Mutations in a nanobody directed at serine acetyltransferase

The target is a bacterial serine acetyltransferase, with the sequence: MVFKRFNEDIDAFMARDPAARSRIEIVLCYPGFQAIVVFRVARFLWRRRMFLLARMVSHLGRLATGIEIHPGATVGRRLVIDHGTGVVIGETAEIGNDVTLYQGVTLGGISPSVDSRAQVAVKRHPTLQAGVIIGSGAQILGPIVIGEGARVGANSVVTRDVAAGVTAVGIPAHVVAPRDRDVVERFSAYGTLAGGCPDPMQATIDVLTAQVMALTQRLDAMQARTDGRSDPASPPSDGTDGGAETHIEGAKQADGEGLRH

The starting nanobody, numbered sequentially along its chain, is: QVQLQESGGGLVQAGGSLRLSCAASRSIDDFHWMNWYRQPPGMQRELVATITRDDRTYYADSVKGRFTISRDRARNTVYLQMNSLKPEDTGVYYCNAKEFDDDLGDYDDYWGQGTQVTVSS

Structure prediction before any mutation:
Amino acid sequence: MVFKRFNEDIDAFMARDPAARSRIEIVLCYPGFQAIVVFRVARFLWRRRMFLLARMVSHLGRLATGIEIHPGATVGRRLVIDHGTGVVIGETAEIGNDVTLYQGVTLGGISPSVDSRAQVAVKRHPTLQAGVIIGSGAQILGPIVIGEGARVGANSVVTRDVAAGVTAVGIPAHVVAPRDRDVVERFSAYGTLAGGCPDPMQATIDVLTAQVMALTQRLDAMQARTDGRSDPASPPSDGTDGGAETHIEGAKQADGEGLRH
Amino acid sequence: QVQLQESGGGLVQAGGSLRLSCAASRSIDDFHWMNWYRQPPGMQRELVATITRDDRTYYADSVKGRFTISRDRARNTVYLQMNSLKPEDTGVYYCNAKEFDDDLGDYDDYWGQGTQVTVSS
């Protein structure tokens, strides 16, 4: 039982790190694996109600690896902590099977209210469902759920639930695209999509830029008519004002600019 | 060994409602998470809703605001209330329970047999 779990965790590191050369290298040179082993010892003590000793073992693990896993956390099998330095996993965190965490990831709580009777023992740290990948430096905060197979981009700040199979990025994090099998296989180190992921902020900027350009063209045309004799040399290259009088409702729903009120 | 039995599926018109039930053979307090999954025709199974041991809930974006997961500890039953149903909600709905085995450091999955939900336009 213990040896089987030990071997499963080594196999998970071998499978998810192409630089790994041997099983002994994982045991001796991979702080993510070492931190998990120390956590399992600390968790055993924690279950036996030896809370101080469990915390002392956990702190020694943190000193040796730079990785802090609270012994109260619930951690499934085949967790891989890649690179690992600066990972912090809080007391009420729940981690499903086959999760991958990169360096600097925080599974942290939100401070309880300051009322005199607040229950600090409640669930206040994240839940990561099976197969979740959390990119380097991401901050996952509060008793939120990161759904099965979801991906969180590097350095994101996540304070809301993330649906299964989707990718969330940014500060604050927002959904980029639904996950599918082909996209999941291209997920790169540090929690970024291989082959590029569209930047939602840039997409928003592009839309707003187009709107500003269109309005500017309309203002220029109005000023030319006010300043006297000018004929447009050509139709506006990007104008939606004149075309809107046709009132055709076959357009994409994403822009939401139907002509009717 | 755990048995999960789904019921409540059927044919319904778009805009209608159904309530799915999942009866467990054991106390549902033993499970860390209970979930509803669905498999649309010709597509892969997808997570629809989750209820945690402390009654926190979360939903797929496609169903948020329309579906509600809940449970009855006395009956060892988890429910999925599905309102404002759309044809794209058609599929086989599966109940799933995840139990943490602290001795193994592992989450075990238990699945029901599935119940068909068909939403006609």
């Amino acid at each position: 039982m213990v040896f089987k779990r030990f071997n499963e965790d080594i196999d998970a590191f071998m499978a998810r790190d192409p630089a790994a050369r041997s099983r002994i290298e994982i045991v001796l040179c991979y702080p993510g694996f070492q931190a998990i082993v120390v956590f399992r010892v600390a968790r055993f003590l924690w279950r036996r109600r030896m809370f101080l000793l469990a915390r002392m073992v956990s702190h020694l693990g943190r000193l040796a690896t730079g990785i802090e896993i609270h012994p109260g956390a619930t951690v499934g099998r085949r967790l891989v902590i890649d690179h690992g330095t600066g990972v912090v996993i809080g007391e009420t965190a729940e981690i499903g099977n086959d999760v991958t965490l990169y360096q600097g990831v925080t599974l942290g709580g939100i401070s309880p209210s300051v009322d005199s009777r607040a229950q600090v023992a409640v669930k206040r740290h994240p839940t990561l469902q099976a197969g979740v990948i959390i990119g380097s430096g991401a901050q996952i905060l509060g008793p939120i759920v990161i759904g099965e197979g979801a991906r969180v981009g590097a350095n994101s700040v996540v304070t809301r639930d993330v649906a299964a199979g989707v990718t969330a990025v940014g500060i604050p994090a927002h959904v980029v695209a639904p996950r599918d099998r082909d996209v999941v296989e291209r997920f790169s180190a540090y929690g970024t999509l291989a082959g590029g992921c569209p930047d939602p902020m840039q997409a928003t900027i592009d839309v707003l830029t187009a709107q500003v350009m269109a309005l500017t063209q309309r203002l220029d045309a109005m000023q030319a008519r006010t300043d006297g004799r000018s004929d447009p040399a050509s139709p506006p290259s990007d104008g939606t004002d004149g075309g809107a009088e046709t009132h055709i409702e076959g357009a994409k729903q994403a822009d939401g600019e139907g002509l009717r009120h | 060994q755990v048995q999960l039995q789904e019921s409540g599926g059927g044919l319904v018109q778009a805009g209608g409602s159904l309530r799915l039930s999942c009866a467990a053979s054991r106390s549902i307090d033993d499970f860390h998470w209970m979930n509803w999954y669905r498999q649309p025709p010709g597509m892969q199974r997808e997570l629809v809703a989750t209820i945690t041991r402390d009654d926190r809930t979360y939903y797929a974006d496609s169903v948020k605001g329309r579906f509600t997961i809940s449970r009855d500890r006395a009956r060892n039953t988890v429910y999925l209330q599905m309102n404002s149903l759309k044809p794209e909600d058609t599929g086989v709905y599966y109940c799933n329970a995840k139990e943490f085995d602290d001795d193994l450091g592992d989450y075990d999955d238990y699945w029901g047999q599935g119940t068909q939900v068909t939403v006609s336009s």

All structures here are computed, and every effect on binding is a prediction drawn from them rather than a measurement.

For the binder carrying valine in place of Leu104, in CDR3, predicted association is on par with the starting design, which serves as the reference. Leucine touches target Met1 and makes a backbone hydrogen bond to target Arg5, whereas valine makes one to target Arg77 instead. The leucine side chain appears dispensable, but the reference is unchanged.

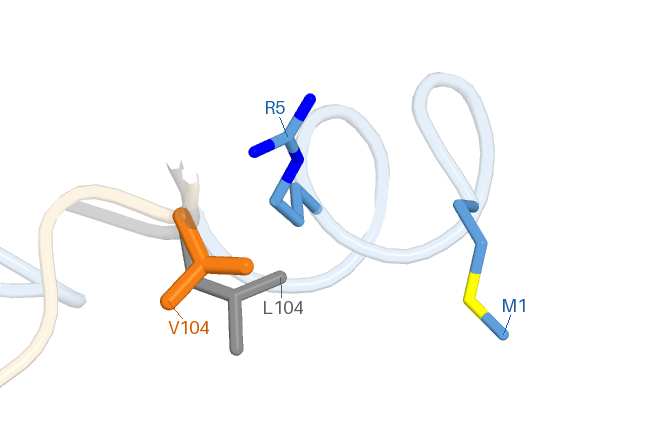
Valine in place of Leu104 beside target Met1 and Arg5, with the old side chain gray, the new one orange and target residues blue. Here and below, any dashes link polar atoms that lie close in one sampled model; the text counts only contacts that most of the models share.

The next design has valine in place of Phe100, also in CDR3, and its predicted affinity falls sharply. The phenyl ring rests against target Thr74 and Val75, and a short, branched side chain may cover them poorly. The mutant cannot be placed reliably on the target, so its contacts are unknown.

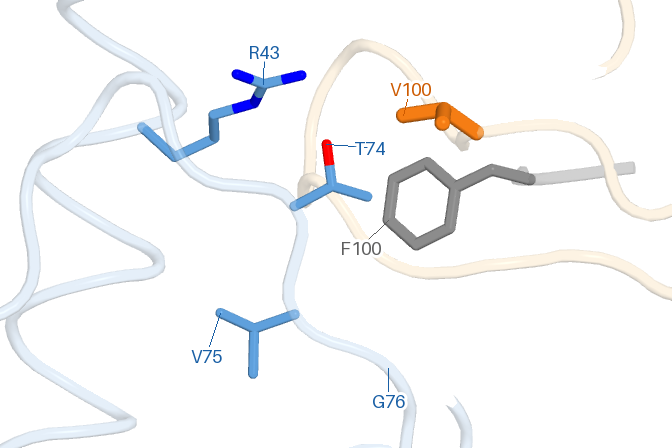
Valine in place of Phe100, with target Arg43, Thr74, Val75 and Gly76.

With asparagine in place of Thr50, in CDR2, modeled binding is worse. Both residues hydrogen bond to target Gln129, but the binder's distant Tyr107 loses its bond to the backbone of target Ile95. The longer amide may shift how the nanobody sits.

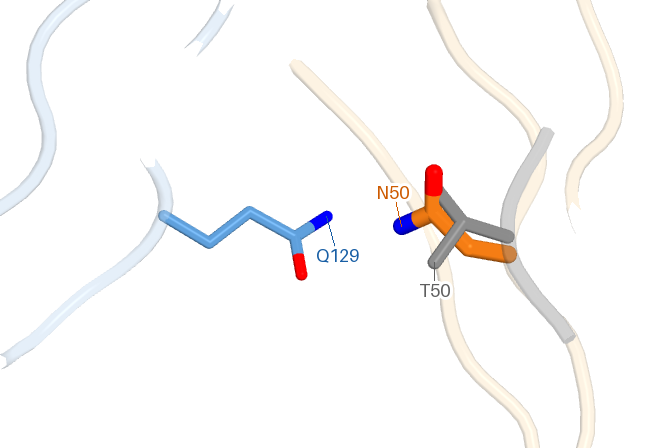
Asparagine in place of Thr50, next to target Gln129.

For the binder with isoleucine in place of Asn35 in CDR1 and glycine in place of Asp54 in CDR2, predicted association is strongly disfavored. No dependable complex emerges. The original residues only graze target Gln129 and Lys123, respectively, so their contacts do not explain the loss, and neither mutation can be singled out.

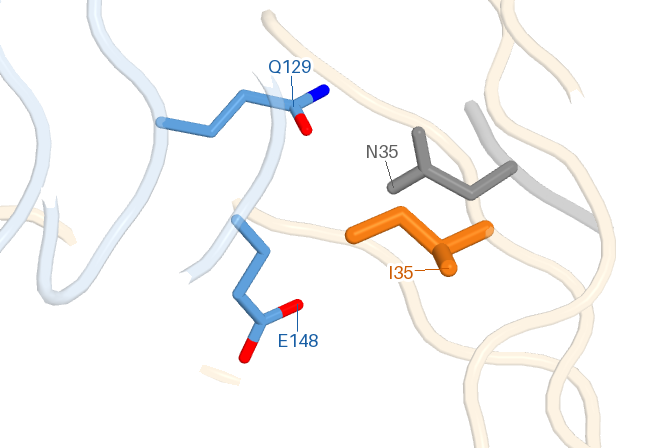
Isoleucine in place of Asn35, with target Gln129 and Glu148.

Another design combines tryptophan in place of Tyr58, in CDR2, with valine in place of Leu104, and computed affinity drops steeply. The binding mode becomes uncertain. Since the valine is tolerated alone, tryptophan is the likely cause: its double ring may not fit where tyrosine lies against target Val145, Gly147 and Asp161.

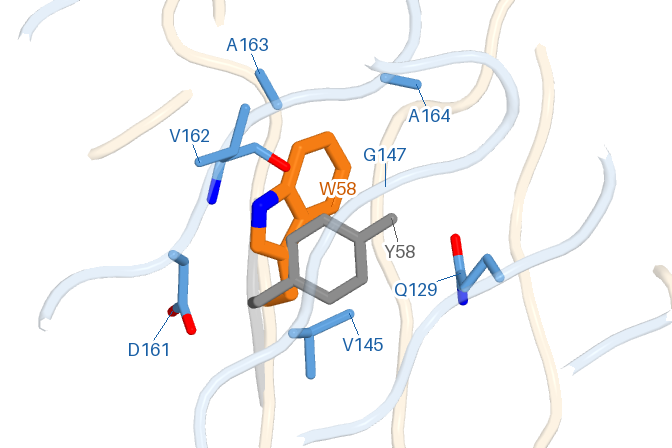
Tryptophan in place of Tyr58, superimposed on the earlier design's pose, near target Val145, Gly147 and Asp161.

With threonine in place of Arg56 in CDR2 and proline in place of Leu104, predicted binding is much worse. The model settles on no clear orientation. Arginine lies against target Pro143 and hydrogen bonds to its backbone, which threonine may be too short to reach. Proline lacks a backbone NH and could distort CDR3 near target Arg5, so either mutation may be responsible.

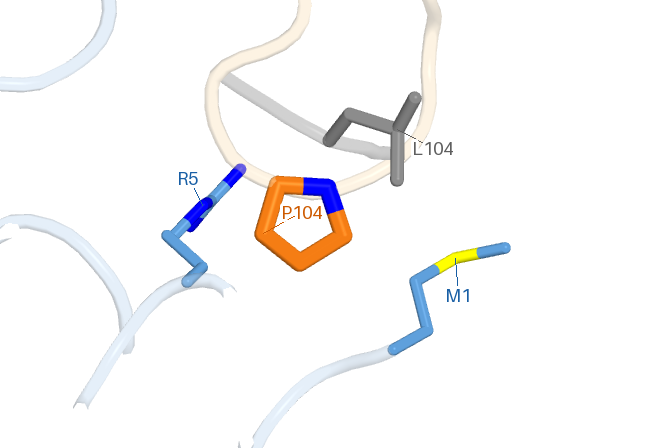
Proline in place of Leu104, superimposed on the earlier design's pose, with target Met1 and Arg5.

For the binder carrying arginine in place of Trp33 in CDR1 and lysine in place of Tyr58, modeled association falls far below the reference. Again there is no trustworthy complex. Two rings, one against target Thr127 and the other against target Val145, give way to flexible cations that probably cover these surfaces less well, although their separate effects are unknown.

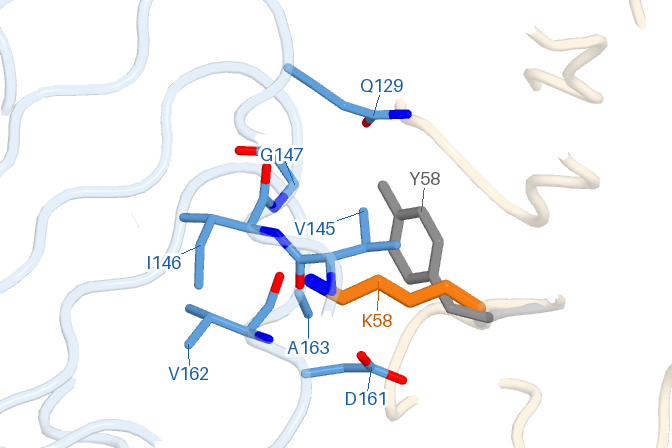
Lysine in place of Tyr58, superimposed on the earlier design's pose, near target Val145, Gly147 and Asp161.

The following design places glutamate in place of Gly105 and tryptophan in place of Tyr107, both in CDR3, and predicted affinity improves. Glycine offers only a backbone hydrogen bond to target Arg77, whereas glutamate forms salt bridges with target Arg5, Arg40 and Arg77. Tryptophan keeps tyrosine's contacts with target Ile95, Gly96 and Asn97, including the bond to the Ile95 backbone, and exchanges Gly76 for Thr74. Elsewhere, binder Tyr58 gains a hydrogen bond to the backbone of target Ala163, and binder Leu104 loses its bond to Arg5. Charge complementarity and a broader ring could both contribute, and the pair becomes the new reference.

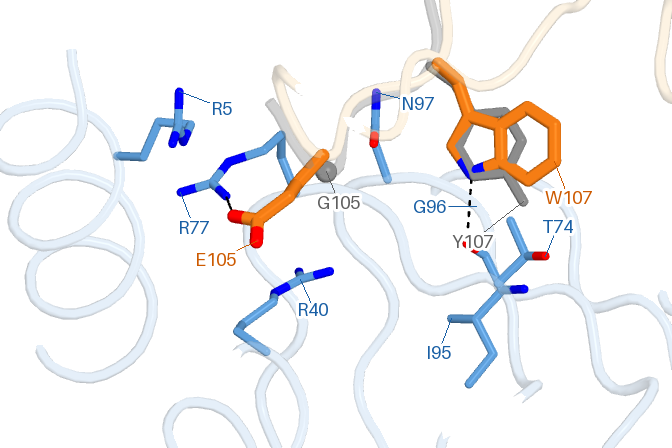
Glutamate in place of Gly105 and tryptophan in place of Tyr107, with target Arg5, Arg40, Thr74, Arg77, Ile95, Gly96 and Asn97.

With phenylalanine in place of Tyr58 and asparagine in place of Tyr59, both in CDR2, computed binding is better. Phenylalanine gives up tyrosine's hydrogen bonds to the target backbone at Val162, Ala163 and Ala164, while still lying against Val145, Val162 and Ala163. Asn59 brushes target Ala163, where Tyr59 has no consistent contact, and binder Trp33 now meets target Gln129. These changes do not readily explain the gain. Both mutations enter the reference.

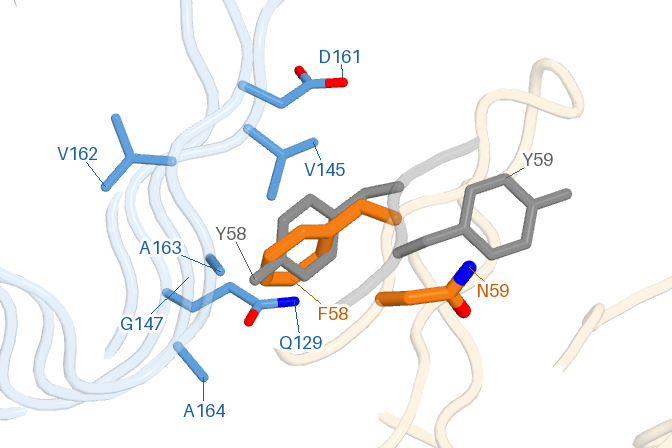
Phenylalanine in place of Tyr58 and asparagine in place of Tyr59, near target Val145 and Asp161 to Ala164.

For the binder with asparagine in place of Phe58, predicted association is favored over the reference. The small amide retains contact with target Val145 and restores a hydrogen bond to the backbone of target Val162. Binder Trp33 also gains a hydrogen bond to target Glu94, and binder Asp54 and Arg56 settle against target Lys123 and Ile144, respectively. A compact polar residue may let the neighboring loops sit closer, and this design becomes the reference.

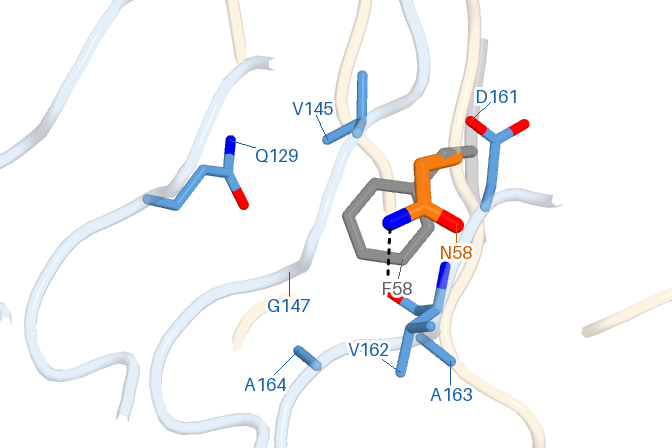
Asparagine in place of Phe58, near target Val145 and Asp161 to Ala164.

A design with threonine in place of Asp106, in CDR3, maintains its predicted affinity. Like aspartate, threonine lies against target Arg77 and hydrogen bonds to target Asn97, so a negative charge seems unnecessary here. Added backbone bonds from binder Glu105 to Arg77 and from binder Trp107 to Asn97 bring no clear benefit, and the reference keeps aspartate.

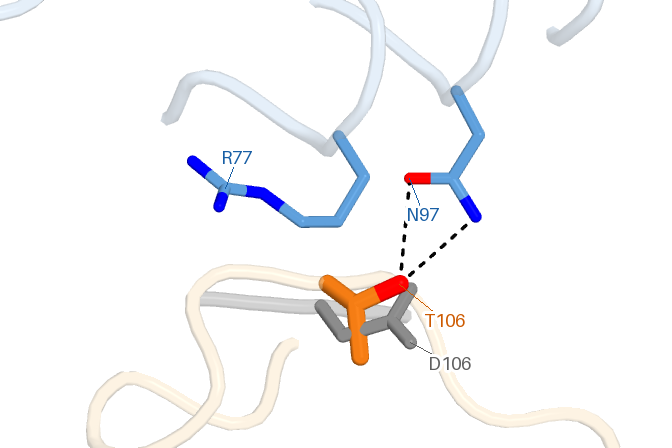
Threonine in place of Asp106, with target Arg77 and Asn97.

With lysine in place of Trp33 and valine in place of Asn58, modeled binding is worse. Lysine forms a salt bridge with target Glu94 but loses the indole's contacts with target Thr127 and Gln129. Valine touches target Val145 and Asp161 but loses the hydrogen bond to Val162. The new ion pair apparently fails to offset these combined losses.

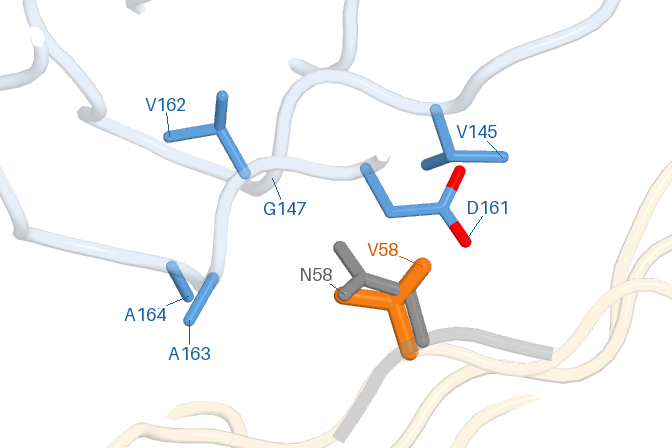
Valine in place of Asn58, near target Val145, Asp161 and Val162.

For the binder carrying tryptophan in place of Asp54, predicted association matches the reference. The ring extends the contact with target Lys123 to target Ala121, while binder Trp33 still touches target Glu94 but no longer hydrogen bonds to it. The position seems to accept bulk without rewarding it, and the mutation is not retained.

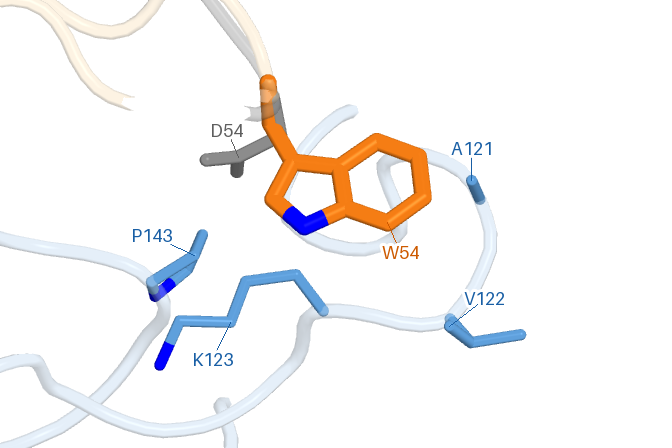
Tryptophan in place of Asp54, with target Ala121, Val122, Lys123 and Pro143.

The next design has alanine in place of Phe100 and leucine in place of Glu105, and computed affinity worsens. Alanine scarcely reaches target Thr74 and loses Val75. Leucine still lies against target Arg40 and bonds to Arg77 through its backbone, but cannot form glutamate's salt bridges with them. Binder Asp106 gains a salt bridge to Arg77 and binder His32 touches target Glu94, while Trp33 loses its bond to that glutamate. Either mutation could account for the decline.

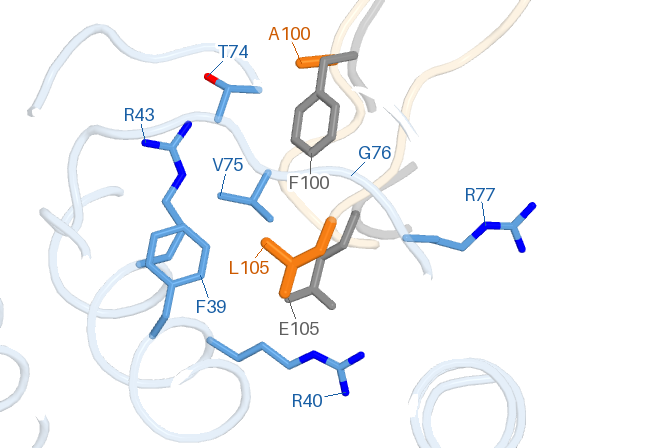
Alanine in place of Phe100 and leucine in place of Glu105, with target Arg40, Thr74, Val75 and Arg77.

With phenylalanine in place of Trp33 and leucine in place of Phe100, predicted binding is weaker. Phe33 keeps target Thr127 but loses Gln129 and, lacking the indole NH, the hydrogen bond to Glu94. Leu100 keeps target Thr74 but loses Val75. Hydrophobicity alone appears insufficient at one or both positions.

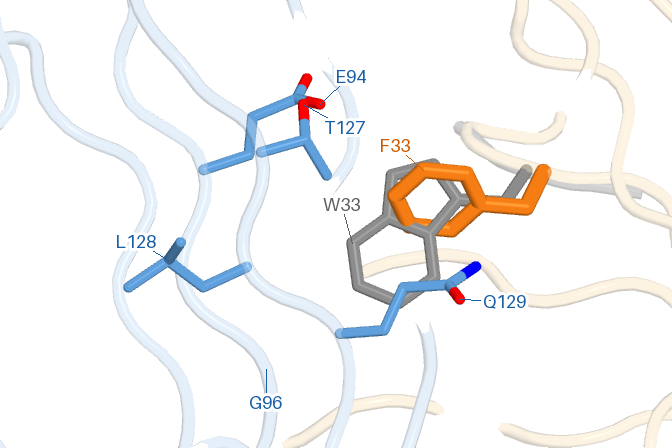
Phenylalanine in place of Trp33, near target Glu94, Thr127 and Gln129.

For the binder with tryptophan in place of both Asp103 and Asp106, in CDR3, modeled association is disfavored. Trp103 preserves the backbone bond to target Arg5 but forfeits the salt bridge with target Arg47. Trp106 lies against target Arg77 without the hydrogen bond to Asn97. The rings add no new partners, so the lost polar contacts plausibly explain the result.

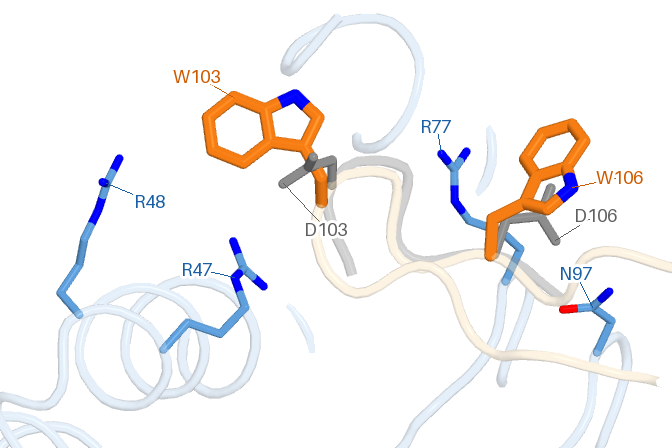
Tryptophan in place of Asp103 and Asp106, with target Arg47, Arg48, Arg77 and Asn97.

A design with tyrosine in place of Phe100 leaves predicted affinity about the same. The ring still covers target Thr74 and Val75, and tyrosine adds hydrogen bonds to target Arg40 and the Val75 backbone. These may only repay the cost of removing water from the hydroxyl, and the reference keeps phenylalanine.

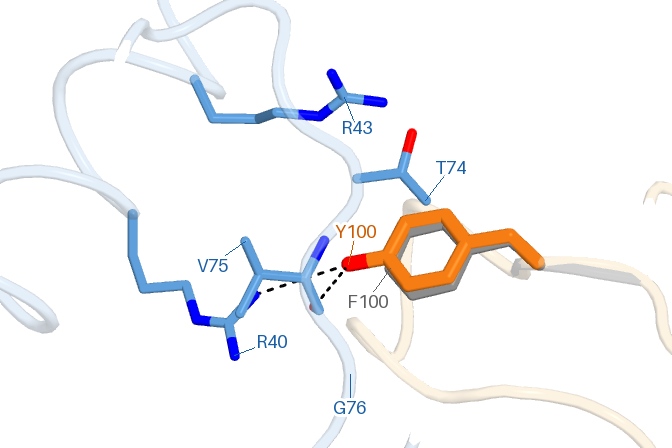
Tyrosine in place of Phe100, with target Arg40, Thr74 and Val75.

The best design overall carries Asn58, Asn59, Glu105 and Trp107. It has a confidently modeled interface and is predicted to bind far better than the starting nanobody. Its sequence is: QVQLQESGGGLVQAGGSLRLSCAASRSIDDFHWMNWYRQPPGMQRELVATITRDDRTNNADSVKGRFTISRDRARNTVYLQMNSLKPEDTGVYYCNAKEFDDDLEDWDDYWGQGTQVTVSS

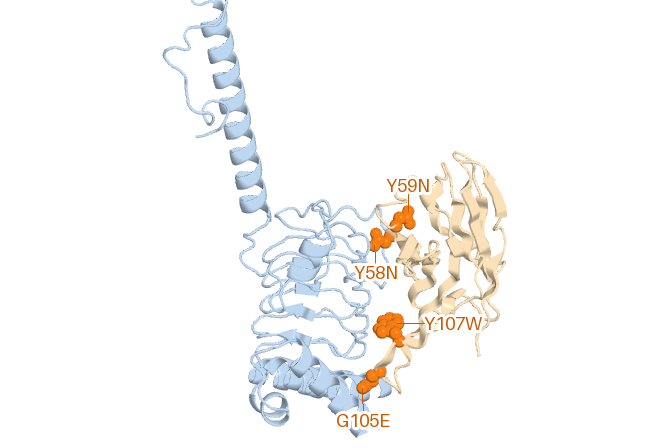
The whole final complex, with the target pale blue, the binder pale orange and side chains that differ from the start as orange spheres.

The predictions favor an acidic CDR3 facing this target's arginines, with binder Asp102 paired with Arg43 and Arg47, Asp103 with Arg47, and Glu105 with Arg40 and Arg77. They also favor aromatic residues on the neighboring target loops: phenylalanine or tyrosine at binder position 100 over Thr74 and Val75, Trp107 against Ile95 and Gly96, and Trp33 across Glu94, Thr127 and Gln129. Small hydrogen-bonding side chains suit binder positions 50, 58 and 106, namely threonine for target Gln129, asparagine for the Val162 backbone, and aspartate or threonine for Asn97. Binder Arg56 adds contacts with target Pro143 to Val145 and a salt bridge with Asp161, while framework Tyr37 and Leu47 meet target Glu148 and Ala164.

The models argue against valine at binder position 100, asparagine at 50 and probably tryptophan at 58. More tentatively, because these mutations occur only in pairs, they discourage replacing Trp33 or Arg56, putting other aliphatic residues at 100 or proline at 104, and trading the CDR3 carboxylates for hydrophobic bulk. Extra contacts alone, as at positions 54, 100 and 106, bring no predicted gain.